# Side-chain recognition between a minibinder and a Rotaria helicase domain

The target was a helicase C-terminal domain-containing protein from Rotaria.

Target sequence: MMIKKKLFRLLSVVPFKQAVIFRKSASSCKRLCKSLNKNNLPAVEIHPGIPENERLAHYKKFKEGQTRIVVATKLFECGMNVARANIVFNYDMPENTDTYLDRIARDGGVGAKCLVITFVADGSDAKILNEVQSRFGVQITEMPDEVDMITYMKN

Starting binder: PIEIKKNPDAILSPGSKGKPTKKQLKKLKKKLRKSKSPASKRFLKWIEKNNDNFMILLKAIKV

All structures, and all verdicts on whether binding rose, fell or held, were computed rather than measured.

1. K17G/N50Q altered two binder loop residues. Lys17 had grazed the target's Tyr152, and Asn50 its Gly109 and Val110. The candidate was predicted to bind more tightly than the starting design and became the reference. Gly17 remained marginal, while Gln50 hydrogen-bonded to the target backbone at Gly109 and Gly111. The longer amide probably reached this glycine-rich loop more easily, although neither edit was tested alone.

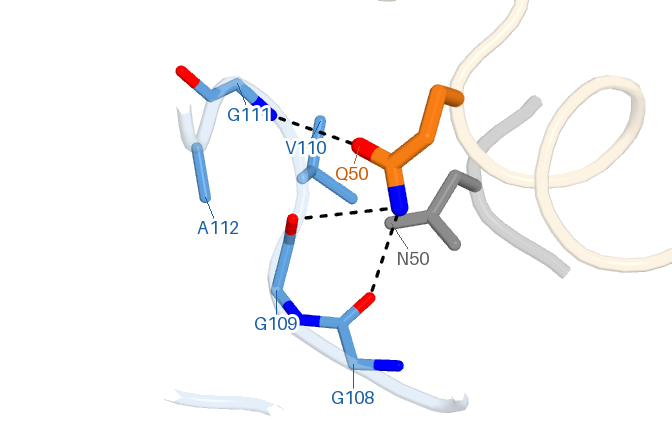
N50Q beside target residues Gly108 to Ala112, with the old side chain gray, the new one orange and the target's residues blue. These views use one predicted model apiece and draw its polar contacts as dashes; the discussion ignores those that don't recur across predictions.

2. E3K/A60L changed the binder's N-terminal loop and its strand. Glu3 and Ala60 had made only backbone hydrogen bonds, to the target's Asn130 and Thr141 respectively. Predicted binding was preserved, and the reference stood. Lys3 kept its bond, and Leu60 settled against the target's Val120, Leu129 and Ile140. Backbone bonds from binder residues 55 and 56 to the target's Tyr152 disappeared, perhaps offsetting the added nonpolar contact.

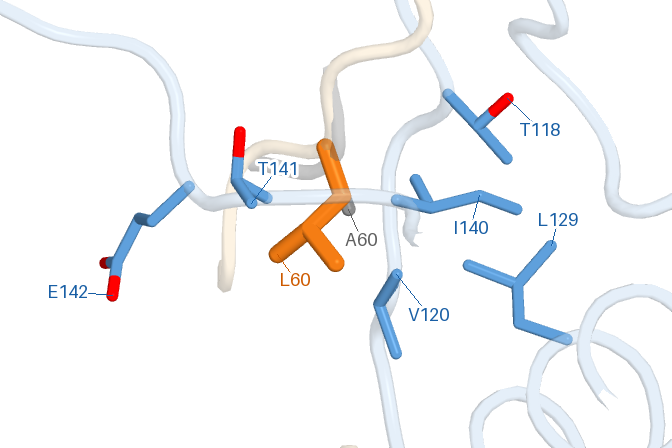
A60L among target residues Val120, Leu129, Ile140 and Thr141.

3. In I11A/A39Y, the binder's loop residue Ile11 had lain against the target's Gly137, and Ala39, in the second helix, against its Asp98. The pair seemed to diminish modelled affinity and was dropped. Ala11 kept only a backbone bond. Tyr39 met the target's Leu101 and Asp102, while the binder's Ser37 and Trp46 lost contacts, suggesting that the large ring disturbed the seating of the helix.

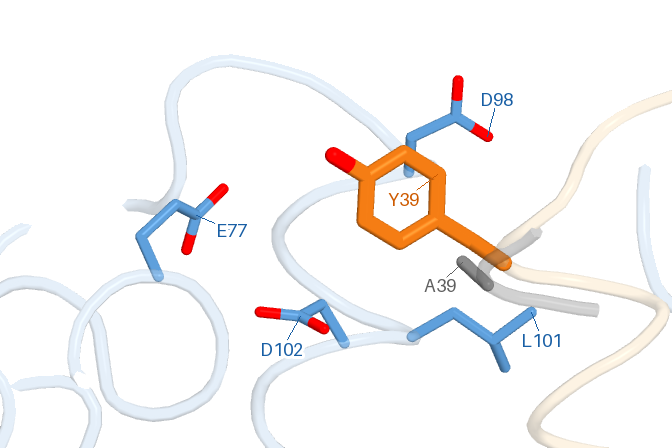
A39Y near target residues Glu77, Asp98, Leu101 and Asp102.

4. E3F/K31T/A39N replaced the binder's Glu3, backbone-bonded to the target's Asn130; Lys31, which reached from the first helix to target residues Arg135 through Gly137; and Ala39, beside the target's Asp98. On this prediction, binding would be much weaker, so the reference stayed. Phe3 retained its bond, but Thr31 reached only the target's Phe136. Asn39 and the binder's Ser37 bonded to the target's Asp102, with Ser37 abandoning its former partners. Both helices may have been displaced.

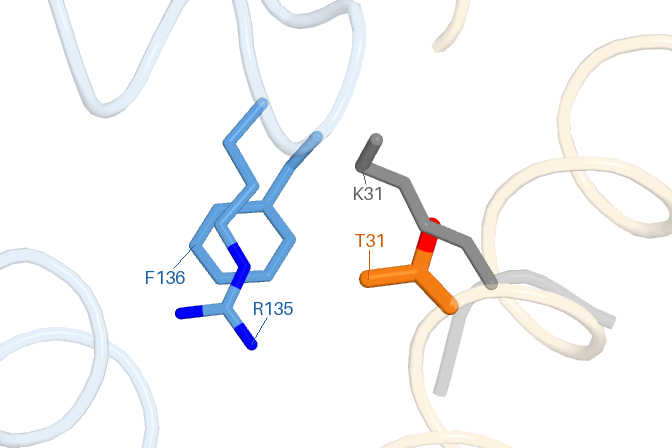
K31T near the target's Arg135 and Phe136, with the old binder laid onto the new pose.

5. W46F/A60L changed Trp46, which rested on the target's Ala105 and Arg106 from the binder's second helix, and Ala60, backbone-bonded to the target's Thr141. The candidate performed on par with the reference in the computation and was not adopted. Phe46 kept the same partners, so a smaller ring apparently sufficed. Leu60 repeated the exchange seen in candidate 2, gaining nonpolar contact as bonds to the target's Tyr152 were lost.

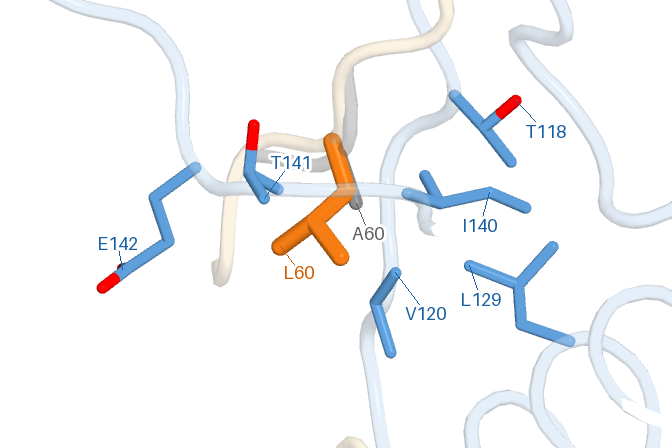
A60L with target residues Thr118, Val120, Leu129 and Glu142.

6. F43Y/K62G altered Phe43, which sat in the binder's second helix against the target's Leu101, Ile104 and Ala105, and the strand residue Lys62, salt-bridged to the target's Glu142. The computed call was far worse, and the edits were discarded. No reliable bound arrangement emerged, so new contacts could not be read. A hydroxyl could be costly on that nonpolar patch, and glycine both removes the charge and favors strands poorly.

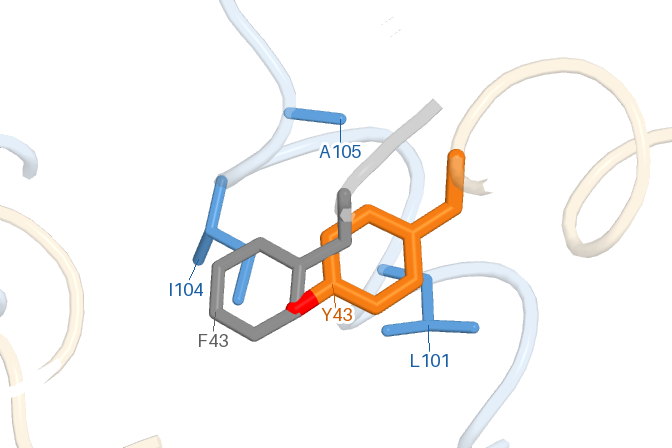
F43Y at target residues Leu101, Ile104 and Ala105.

7. A10S/I56S put serine at two binder sites. Ala10, in a loop, had touched the target's Val138 and Gln139, and the strand residue Ile56 its Ile104, Cys114 and Val116. The candidate was expected to bind far more loosely than the reference and was set aside. Ser10 added a hydrogen bond to the target's Gln139 backbone, but Ser56 made only glancing contact. Uncovering the nonpolar surface beside the strand was a plausible cost.

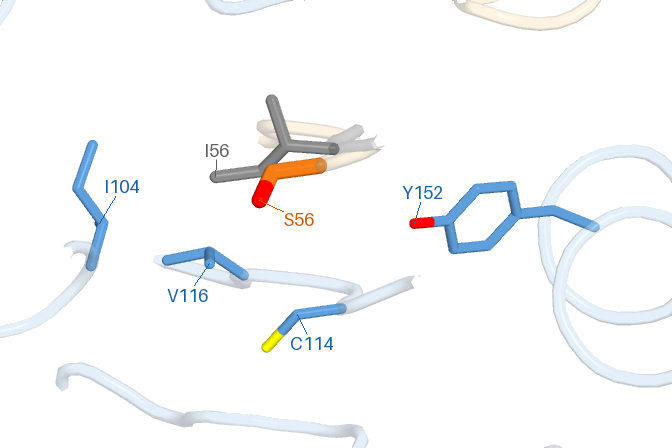
I56S near target residues Ile104, Cys114, Val116 and Tyr152.

8. L12I/I56A/A60I changed the binder's loop residue Leu12, backbone-paired with the target's Gly137 and Gln139, and two strand residues: Ile56, against the target's Ile104, Cys114 and Val116, and Ala60, bonded to its Thr141. Predicted binding was impaired, and none was kept. Ile12 lost the backbone pairing, and Ala56, like serine before it, seemed too short for its site. Ile60 reached the target's Val120 but missed Leu129 and Ile140, which leucine had touched.

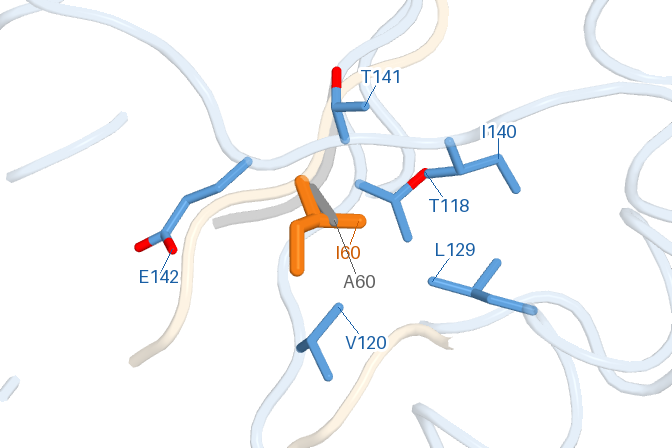
A60I among target residues Val120, Leu129, Ile140 and Glu142.

9. M55A/L58F/A60L lay wholly in the binder's strand. Met55 had touched the target's Lys113 and bonded to its Cys114 and Tyr152, Leu58 had rested on its Val116, Val138 and Ile140, and Ala60 had bonded to its Thr141. The set seemed to enhance modelled affinity and became the reference. Ala55 gained a backbone bond to the target's Ala112, Phe58 extended to its Tyr100 and Ile104, and Leu60 again met its Val120, Leu129 and Ile140. Fuller coverage of this hydrophobic surface was a likely reason. Since A60L had brought no gain in earlier pairs, the other edits probably mattered, separately or in combination with it.

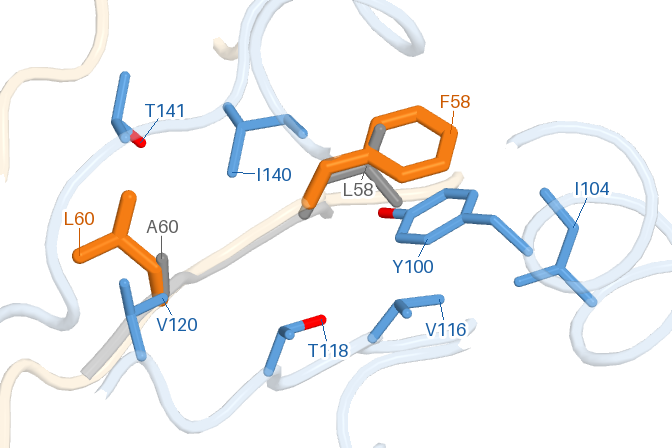
L58F and A60L with target residues Tyr100, Ile104, Val116, Val120 and Ile140.

10. F43W/V63L enlarged the binder's Phe43, set against the target's Leu101, Ile104 and Ala105, and its terminal Val63, set against the target's Ile3, Lys6, Phe119 and Ala121. On this prediction, binding would be weaker, and the reference held. Trp43 traded the target's Ala105 for Phe136, and Leu63 traded its Lys6 for Val120. Either site may already have been adequately filled.

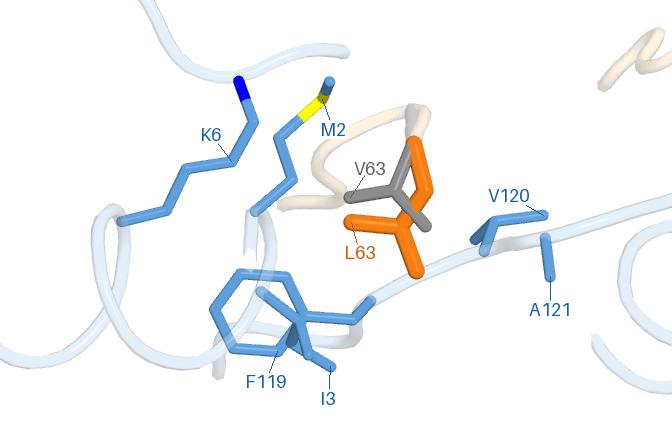
V63L near target residues Ile3, Lys6, Phe119 and Ala121.

11. L57E/K62E introduced acids into the binder's strand, where Leu57 had touched the target's Tyr152 and Lys62 its Glu142. The candidate performed worse than the reference in the model and was not retained. Glu57 formed a salt bridge with the target's Lys113, but Glu62 lay close to the like-charged Glu142. That repulsion, along with lost backbone bonds at binder residues 17 and 55, may have outweighed the new ion pair.

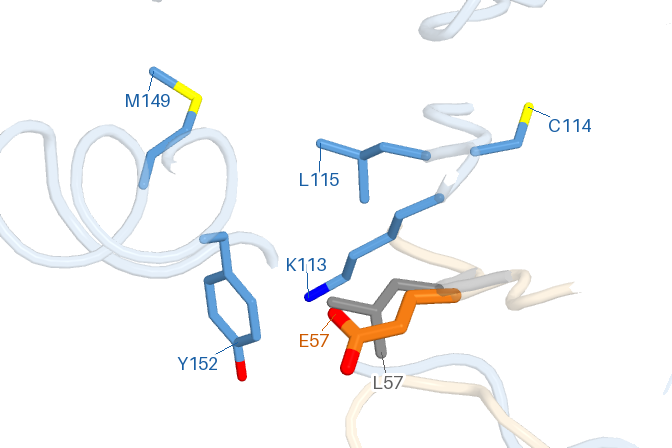
L57E near target residues Lys113, Leu115 and Tyr152.

12. K6F/A10H/K62E changed two residues in the binder's N-terminal loop and one in its strand. Lys6 had brushed the target's Gln139, Ala10 had touched its Val138, and Lys62 its Glu142. The computed call was far worse, leaving the reference in place. Phe6 and His10 both leaned on the target's Gln139, while the binder's Asn7 lost its hold on the target's Gln133, possibly through crowding. Glu62 no longer contacted the target's Glu142.

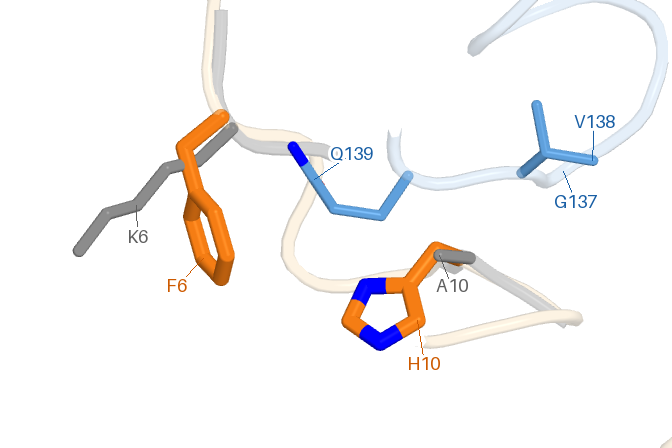
A10H and K6F beside target residues Gly137, Val138 and Gln139.

13. L57Q/K59L altered the binder's strand at Leu57, beside the target's Tyr152, and at Lys59, which bonded to the target's Thr141 and touched its Leu115, Met143 and Pro144. Predicted binding was about level with the reference, which was retained. Gln57 kept leucine's contacts. Leu59 gave up the Thr141 bond but reached the target's Ile117 and Met149, apparently an even trade. Both kept their backbone pairing.

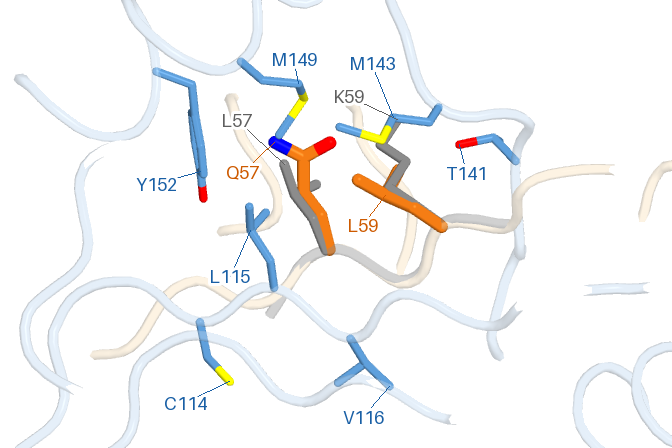
K59L and L57Q with target residues Leu115, Thr141, Met143, Met149 and Tyr152.

14. In R33K/L57W, Arg33 of the binder's first helix had no lasting target contact, and the strand residue Leu57 adjoined the target's Tyr152. Predicted binding was impaired, and the pair was dropped. Lys33 likewise stayed clear. Trp57 added contact with the target's Lys113, but the binder's Phe58 left the target's Val116 and Gly17 lost its bond to Tyr152. The bulky indole probably unsettled its neighbors.

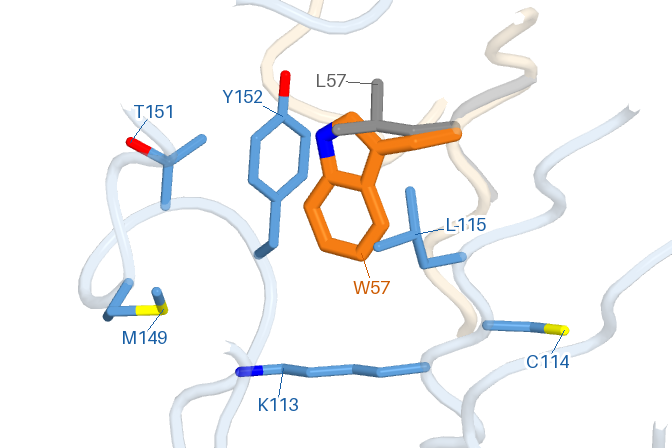
L57W near target residues Lys113, Leu115, Met149 and Tyr152.

15. L28F/N53V changed two peripheral binder residues. Leu28, in the first helix, had skimmed the target's Phe136, and the loop residue Asn53 its Ala112. The edits seemed to diminish modelled affinity sharply and were not kept. Phe28 rested on the target's Phe136 and Val53 remained marginal, while binder residues 12, 17 and 58 lost contacts. The local changes did not explain so large an effect.

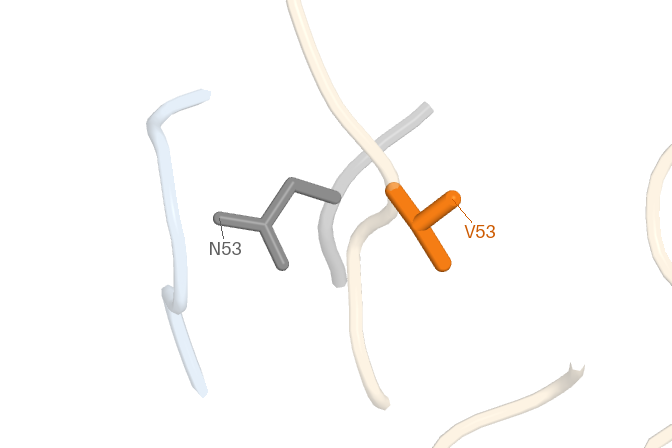
N53V, with no target residue close enough to be drawn.

16. N7S/V63F replaced the binder's loop residue Asn7, hydrogen-bonded to the target backbone at Gln133 and Val138, and Val63, nestled against the target's Ile3, Lys6, Phe119 and Ala121. On this prediction, binding would be weaker, so the reference remained. Ser7 lost the bonds, presumably lacking the amide's reach. Phe63 gained the target's Met2 but left its Ala121.

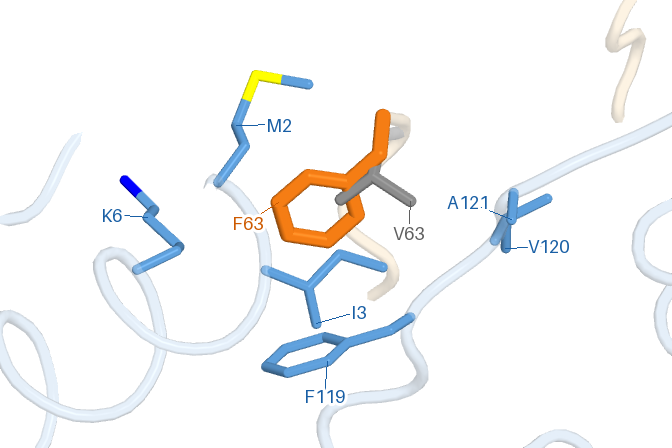
V63F near target residues Met2, Ile3, Lys6, Phe119 and Ala121.

17. K31I/R42A removed a positive charge from each binder helix. Lys31 had touched the target's Arg135 and Phe136, while Arg42 had touched its Phe76 and salt-bridged its Asp102. The candidate performed worse than the reference in the computation and was discarded. Ile31 retained only the Phe136 contact, and Ala42 made little contact at all. Losing the salt bridge may have let the second helix slip, since the binder's Ala39 and Phe43 also lost partners.

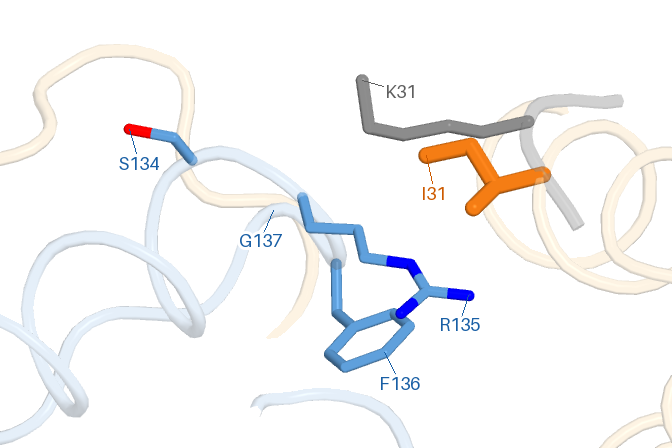
K31I beside target residues Ser134 to Gly137.

18. E3K/W46F changed the binder's Glu3, backbone-bonded to the target's Asn130, and Trp46, which now bonded to the target's Arg106 backbone and touched its Asp107. The computed call was better, and the candidate became the reference. Lys3 showed no new contact. Phe46 lay against the target's Ala105, Arg106 and Val110, and the binder's Lys49 and Gln50 gained contacts with the same loop, perhaps admitted by the smaller ring. Each edit had earlier given no gain alongside A60L, so the benefit may have required both, or the revised strand.

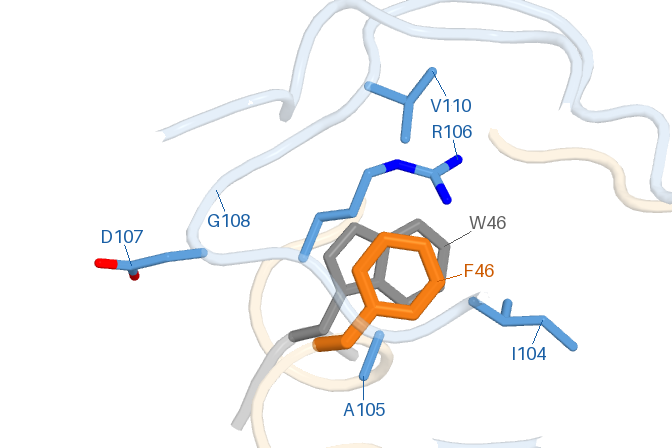
W46F with target residues Ala105, Arg106, Asp107, Gly108 and Val110.

19. L57Y/F58I/K59L changed consecutive residues of the binder's strand. Leu57 had touched the target's Tyr152, Phe58 its Tyr100, Ile104, Val116, Val138 and Ile140, and Lys59 its Thr141, Met143 and Pro144. The candidate was predicted to bind far more loosely than the reference and was not adopted. Tyr57 and Leu59 both gained the target's Leu115 and Met149, but Ile58 kept only Val138 and Ile140 and lost its backbone bond to the target's Thr141. With K59L tolerated in candidate 13, the vacated hydrophobic site was a likely cause, though the bulk of Tyr57 may have contributed.

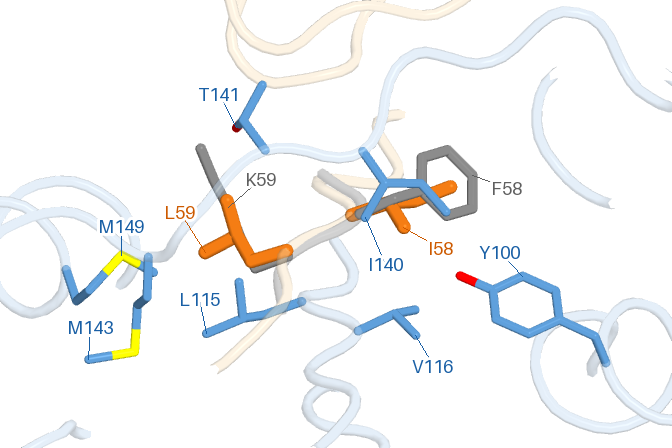
K59L and F58I with target residues Tyr100, Leu115, Val116, Ile140 and Met143.

The best design was candidate 18, carrying E3K/K17G/W46F/N50Q/M55A/L58F/A60L. It was predicted to bind far better than the starting design, with a confidently modelled interface.

Final binder: PIKIKKNPDAILSPGSGGKPTKKQLKKLKKKLRKSKSPASKRFLKFIEKQNDNFAILFKLIKV

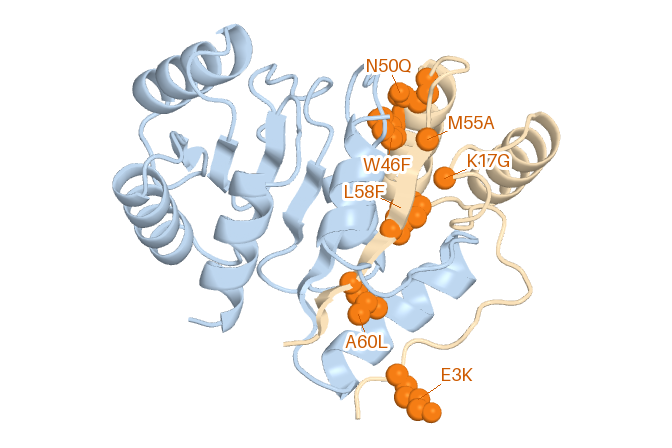
The whole final complex, with the target pale blue, the binder pale orange and the side chains that differ from the start shown as orange spheres.

Because edits always came in groups, the preferences at single positions remain inferences. The predictions favored a binder strand, residues 55 to 63, paired through its backbone with the target's Cys114 to Val120 on one side and Thr141 and Met143 on the other. Its nonpolar side chains covered the adjoining surface: isoleucine at 56, phenylalanine at 58, leucine at 60 and a compact valine at 63. Lysine at 62 complemented the target's Glu142, while positions 57 and 59 tolerated glutamine and leucine together.

In the binder's second helix, the models favored a small residue at 39, arginine at 42 opposite the target's Asp102, and phenylalanine at 43 and 46. Glutamine at 50 just beyond it, and Asn7 and Leu12 in the N-terminal loop, supplied hydrogen bonds to the target backbone, and the long Lys31 lay against the target's Phe136. The predictions disfavored candidates that shrank binder positions 56 or 58, placed aromatic rings at 57, enlarged 39, 43 or 63, or removed the positive charge at 31, 42 or 62.